Biochemist: A phenylalanine lies among the strands at this site on holo-[acyl-carrier-protein] synthase from Clostridia. How does our minibinder meet it?

Target: MVIGVGTDLVEIQRMKRACERDSFMAYTFTEQERRQARESISSLAGDFAVKEAVAKALGTGFRGFGPKAIEALRDELGKPYVKLYDGAAKRARELGIREIQVSISNTREHALAFAVAQGEGSGENEVFIDGKTGKSRRCLFHGEDENSLYGADGEGSSGGGSEYSGDDR

Starting binder: GDDDDEERERRIDRALREIKREMRATAEMIQELAQRPDGAKNPENQREIYRLIRELADLVQQFIAYAKEKERLRQ

In silico complex, binder last:
């Protein structure tokens, strides 16, 4: 059963400016998220949009936990999934959430994320409460959402390298 | 000419703002239905929620299409 949903839209140019600050990067993204993005601002914008969308699906925004409590990752095929920690995991348990499905759609200027939080009997996605891993083979956003997600996320920037300068402006 | 492109871009910007508002409103309707007392267990509410999720997915695709059209005008 669906317990909550959220959407968020992140402007990639604003994300690029935010990522120039080391304090923002250190507060917002886990080391694994940064490594997985391979310095692509578009990928980091997608990850941030997922964090915001999931926080909305939990009904709290980032009240009681920070953005690292919602880890946005990609599997080997590039499909996004989330891990929940700390206050985010606690909130999900309070609501009876068993899985959270997410999708990311990118354009050159925006990353858009959509999150659906579900309880028992709704299907499966990888929902990691307290860092534990589960498997899911069902996606509510079959077809177009998944195709758009892979296309947009698979583009990436040409390189790698860090997009933030590590200063505290 | 340039005036036609500017007017088309303004129409696209209005559409994007409207779609963003509709996405938010649709997501809020789903949340409200899901959090009613017994709402998550009510089969009619769950059917409506899934219908609204499909509508939300369609809105996302519309947003992406307009955003890509805007990118094309800038090229």
């Amino acid at each position: 059963m669906v317990i909550g949903v959220g959407t968020d839209l992140v402007e990639i140019q604003r994300m690029k400016r935010a990522c120039e600050r080391d304090s923002f990067m250190a507060y917002t993204f886990t080391e694994q998220e940064r490594r997985q993005a391979r310095e692509s601002i578009s990928s980091l914008a997608g990850d941030f949009a997922v964090k915001e969308a999931v926080a909305k699906a939990l009904g709290t925004g980032f009240r009681g936990f920070g953005p690292k409590a919602i880890e946005a990752l990609r599997d080997e095929l590039g499909k996004p999934y989330v891990k929940l920690y700390d206050g985010a995991a606690k909130r999900a348990r309070e609501l009876g959430i068993r899985e959270i499905q997410v999708s990311i759609s990118n354009t050159r200027e925006h990353a858009l994320a959509f999150a659906v939080a579900q309880g028992e009997g709704s299907g499966e996605n990888e929902v990691f409460i307290d860092g534990k891993t589960g498997k899911s083979r069902r996606c509510l956003f079959h077809g177009e959402d998944e195709n758009s997600l892979y296309g947009a996320d698979g583009e990436g920037s040409s390189g790698g390298g860090s997009e933030y300068s590590g200063d505290d402006r | 000419g340039d005036d036609d492109d500017e007017e088309r871009e303004r129409r696209i910007d209005r559409a994007l703002r409207e779609i963003k508002r509709e996405m938010r409103a649709t997501a809020e309707m789903i949340q409200e239905l899901a959090q009613r007392p017994d709402g998550a267990k009510n089969p009619e509410n769950q059917r409506e929620i899934y219908r609204l999720i499909r509508e939300l997915a369609d809105l996302v695709q519309q947003f992406i299409a307009y955003a890509k059209e805007k990118e094309r005008l800038r090229q």

Structural biologist: That is target F114, touched by the binder's second helix, while the first helix lies along target I3, V5 and L9. All structures and shifts in binding here are computed, with no measurement to confirm them. Each step is compared with the best design so far, the reference.

Biochemist: The first step is Q31N with F63W. Binder Q31 hydrogen-bonds to the target's V5 backbone, and F63 rests on target L9 and L112.

Structural biologist: The pair comes out far ahead in the prediction and becomes the reference. The pose shifts, N31 keeps the bond, and W63 also reaches target H110. The larger ring may cover more surface, but neither substitution can take sole credit.

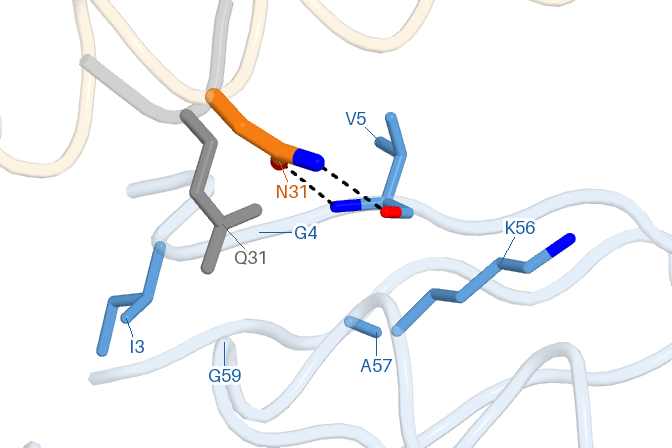
Q31N near target V5 and K56, with the old side chain gray, the new one orange and target residues blue. The close-ups each come from a single predicted structure, whose polar contacts are dashed; the text follows the consensus of the predictions, so the two can differ.

Biochemist: What about Q35K with E71D? Q35 has no steady partner, while E71 hydrogen-bonds to target T107 and the R108 backbone.

Structural biologist: They come out behind, and we drop them. K35 finds no lasting contact either. In a shifted pose, D71 holds R108 but loses T107, perhaps because it is shorter.

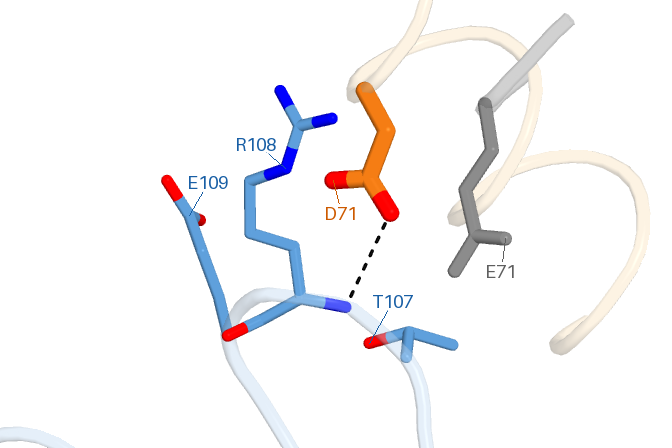
E71D beside target T107, R108 and E109.

Biochemist: And I30K, where the isoleucine leans on target V5?

Structural biologist: The prediction puts it far behind, with no reliable pose. Burying a charge against a greasy valine is probably costly, so I30 stays.

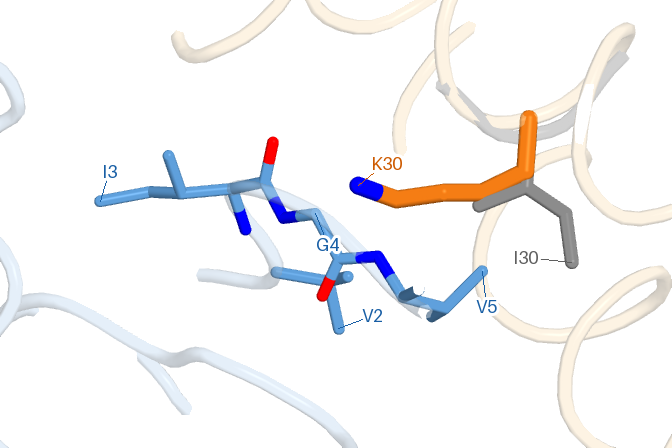
I30K, laid onto the reference pose, near target V2 to V5.

Biochemist: Next is I53V. In the second helix, I53 touches target V2 and V5.

Structural biologist: This comes out ahead and joins the reference. V53 touches target V2 and V127, and the binder shifts, adding hydrogen bonds from N31 to the target's K56 backbone and from Q35 to the I3 and A57 backbones. A smaller side chain may let the first helix settle more snugly.

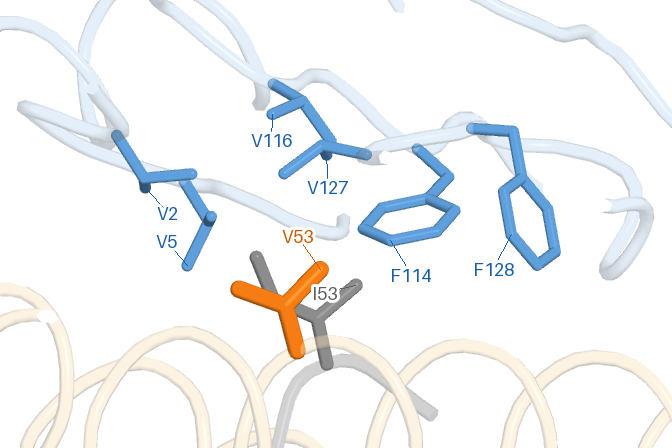
I53V among target V2, V5, F114 and V127.

Biochemist: How about A67S with E71N? A67 grazes target T107, and E71 lies against T107 and R108, bonding to the latter's backbone.

Structural biologist: Far behind in the prediction, so neither is kept. The pose moves, S67 still only grazes T107, and N71 merely rests on R108. Losing the glutamate's reach and charge is a plausible cause, though the serine may contribute.

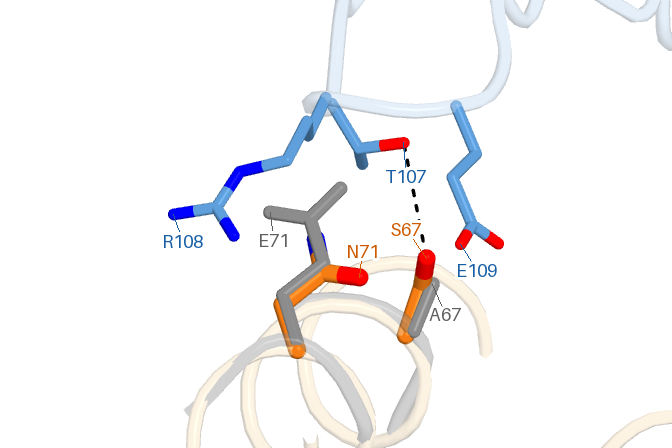
E71N and A67S near target T107 and R108, with the old binder laid onto the new pose.

Biochemist: Then L56M with I64R. Binder L56 covers target V5, T7 and F114, and I64 covers S105 and L112.

Structural biologist: These land far behind and are discarded. M56 loses V5, and R64 hydrogen-bonds to S105 but leaves L112. The bonds from N31 to K56 and from Q35 also vanish. One new polar contact apparently cannot repay those losses.

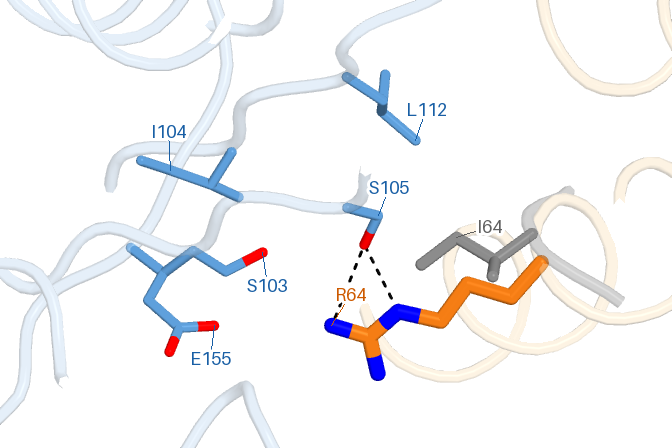
I64R near target S105 and L112.

Biochemist: What of N31Q with E71D? N31 bonds to the target's V5 and K56 backbones, and E71 still holds T107 and R108.

Structural biologist: That design comes out far behind, without a trustworthy pose, and the reference stands. Both substitutions keep their chemistry but change length, so reach may matter, though I cannot divide the blame.

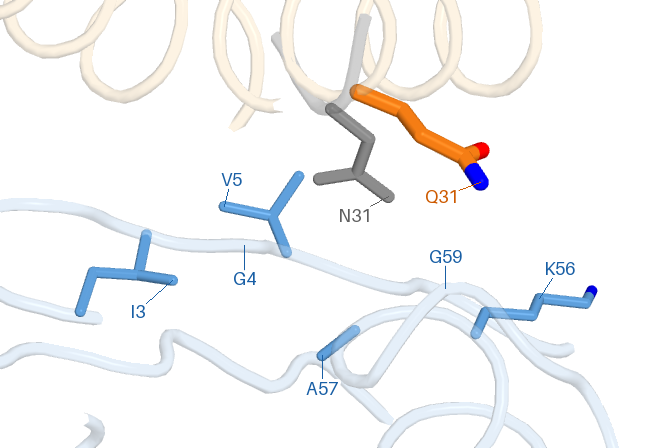
N31Q, laid onto the reference pose, near target V5 and K56.

Biochemist: And E71Q alone, at that same contact with target T107 and R108?

Structural biologist: It falls far behind in the prediction, so E71 stays. Q71 keeps the R108 backbone bond and packing but loses T107. Glutamine is about as long as glutamate, which suggests that negative charge matters beside the arginine. The aspartate results hint that charge alone is insufficient.

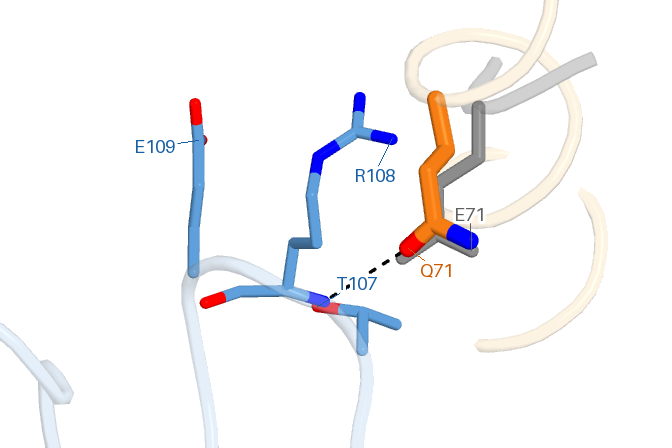
E71Q beside target T107, R108 and E109.

Biochemist: Now A27E with Q35R. A27 just brushes target V5, while Q35 bonds to the I3 and A57 backbones and touches L95.

Structural biologist: They come out ahead, and both enter the reference. E27 lies across target V5 and G6 and hydrogen-bonds to T7's backbone and side chain. R35 trades the old contacts for the target's K56 backbone, which N31 releases. Glutamate seems to fill unused space along the strand, but the gain belongs to the pair.

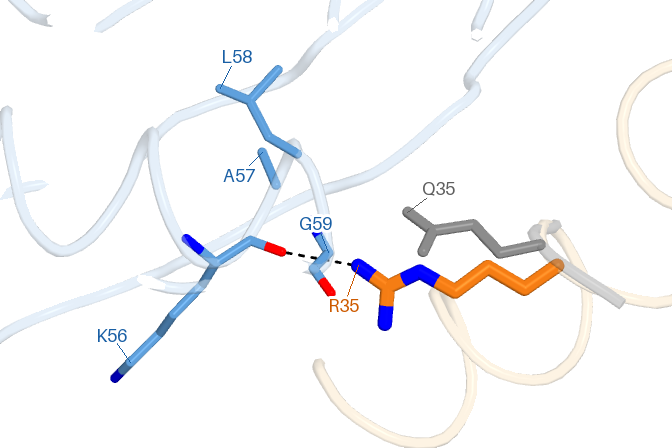
Q35R near target K56 and A57, with the old binder laid onto the new pose.

Biochemist: What happens with G39V and V60I? G39, in the binder's loop, has no stable contact, and V60 sits on target L112 and F114.

Structural biologist: The prediction is about level, and the reference stays. V39 gains no steady partner and I60 keeps the same ones, so there seems to be room for another methyl group.

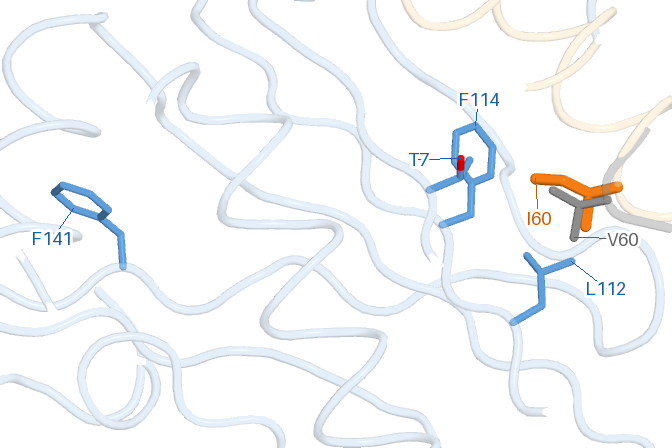
V60I near target L112 and F114.

Biochemist: Suppose V60I comes with I64V, where I64 touches target S105 and L112?

Structural biologist: Essentially a tie, so neither is adopted. I60 again holds L112 and F114, while V64 only skims S105, T107 and L112. Close packing at 64 appears negotiable.

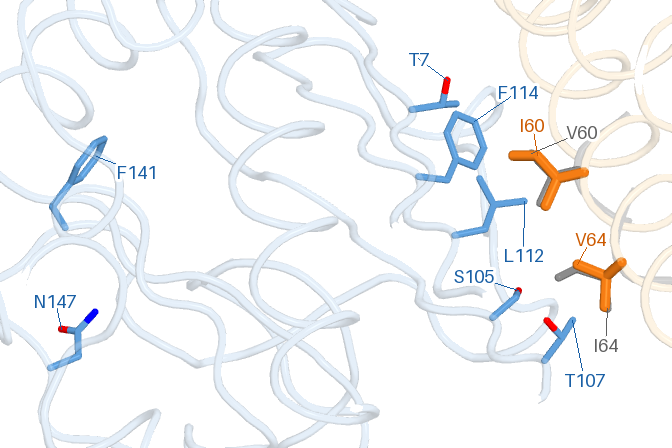
V60I and I64V near target S105, L112 and F114.

Biochemist: And I64V with K68R? Binder K68 rests on target T107.

Structural biologist: Predicted binding hardly moves, and the reference holds. V64 retains S105 but not L112, and R68 bonds to the target's N106 backbone. The changes may offset each other, or both may be minor.

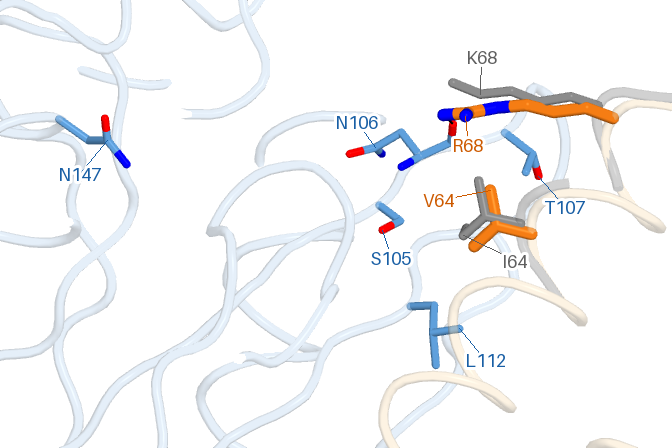
I64V and K68R near target S105, N106 and T107.

Biochemist: Next, E28D with G39V. Neither original residue steadily touches the target.

Structural biologist: They come out even and are left out. Their replacements make no lasting contact either, and losses elsewhere, including binder Q46's bond to target V2, carry no evident cost.

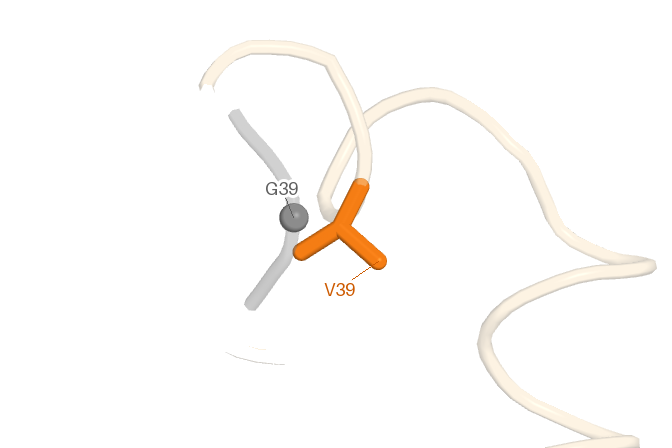
G39V, with no target residue close enough to draw.

Biochemist: What about K41R with I49A? K41 lies on target M1, and I49 on V2.

Structural biologist: Neither ahead nor behind, so we keep the reference. R41 lets go and A49 scarcely reaches V2. Binder Y50 may compensate through new hydrogen bonds to the target's M1 backbone and Q118.

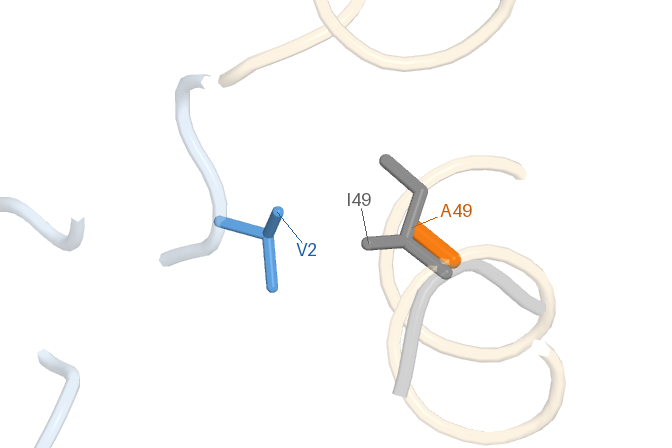
I49A beside target V2.

Biochemist: Then E27Q with I30M. E27 spans target V5 to T7, and I30 touches V5.

Structural biologist: The prediction leaves this far behind, and both are dropped. Q27 keeps the T7 bonds but loses the packing, while M30 spreads over target V2, G4 and V5. Binder M23 and R35 lose contacts too. Either the missing charge or the altered shape could be responsible.

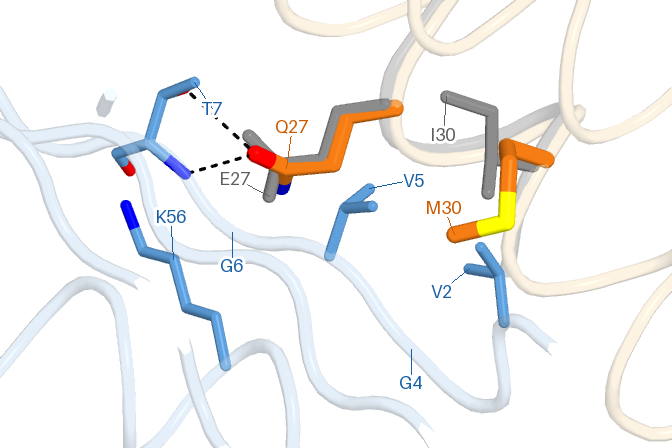
E27Q and I30M along target V2, G4, V5, G6 and T7.

Biochemist: And Q46N? Q46 touches target M1 and bonds to the V2 backbone.

Structural biologist: It draws level and is not taken up. N46 loses the bond and only brushes target M1 and N125, suggesting that this bond contributes little.

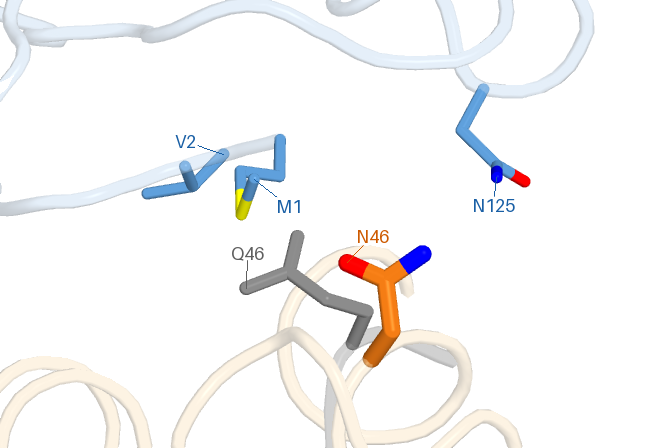
Q46N near target M1, V2 and N125.

Biochemist: How do L56F and A57E fare? Binder L56 contacts target T7 and F114, and binder A57 just reaches F114.

Structural biologist: They come out behind in the prediction and are set aside. F56 keeps the same partners, E57 meets target I129, and binder M23 loses T7. These contacts do not clearly explain the decline.

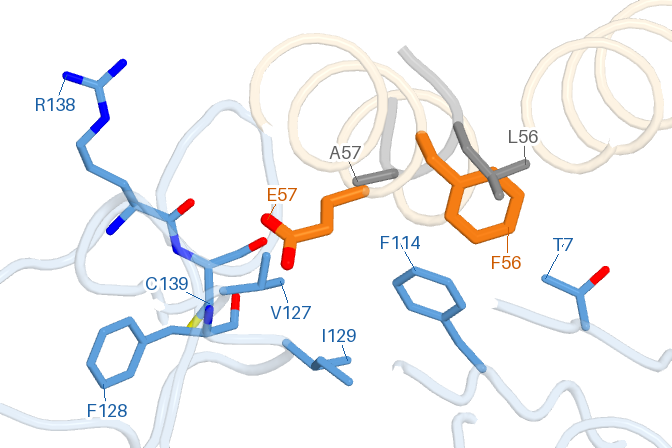
L56F and A57E near target T7, F114 and I129.

Biochemist: Which design is best overall?

Structural biologist: The one carrying A27E, Q31N, Q35R, I53V and F63W. It comes out far ahead of the start in the prediction, with a confidently modelled interface.

Final binder: GDDDDEERERRIDRALREIKREMRATEEMINELARRPDGAKNPENQREIYRLVRELADLVQQWIAYAKEKERLRQ

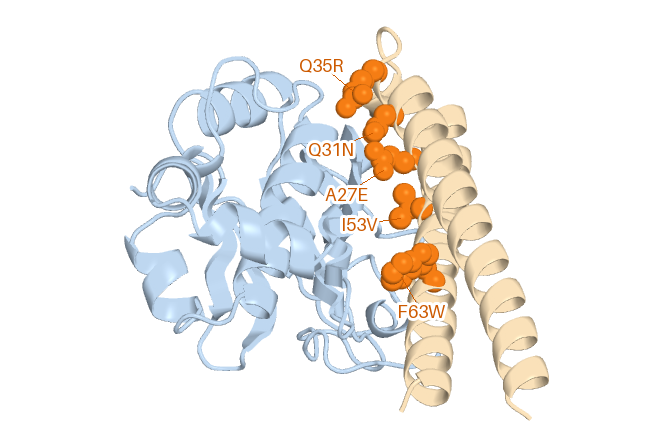
The final complex, with the target pale blue, the binder pale orange and side chains that differ from the start as orange spheres.

Biochemist: So what does this target want?

Structural biologist: The predictions favor nonpolar side chains over its strands: binder I30 on V5, a small V53 on V2, L56 and valine or isoleucine at 60 on F114, and W63 against L9, H110 and L112. They also favor hydrogen bonds to its backbone, from E27 to T7, N31 to V5, R35 to K56 and E71 to R108. Support is clearest for I30, V53 and E71, each varied alone; the other preferences rest on paired substitutions.

Avoid lysine at 30, and avoid neutralizing or shortening E71. Be wary of arginine at 64 and of replacing E27 or L56, although those losses came in pairs. Binder positions 28, 39, 41, 46, 49 and 68 appear to tolerate the substitutions tried, with no predicted gain.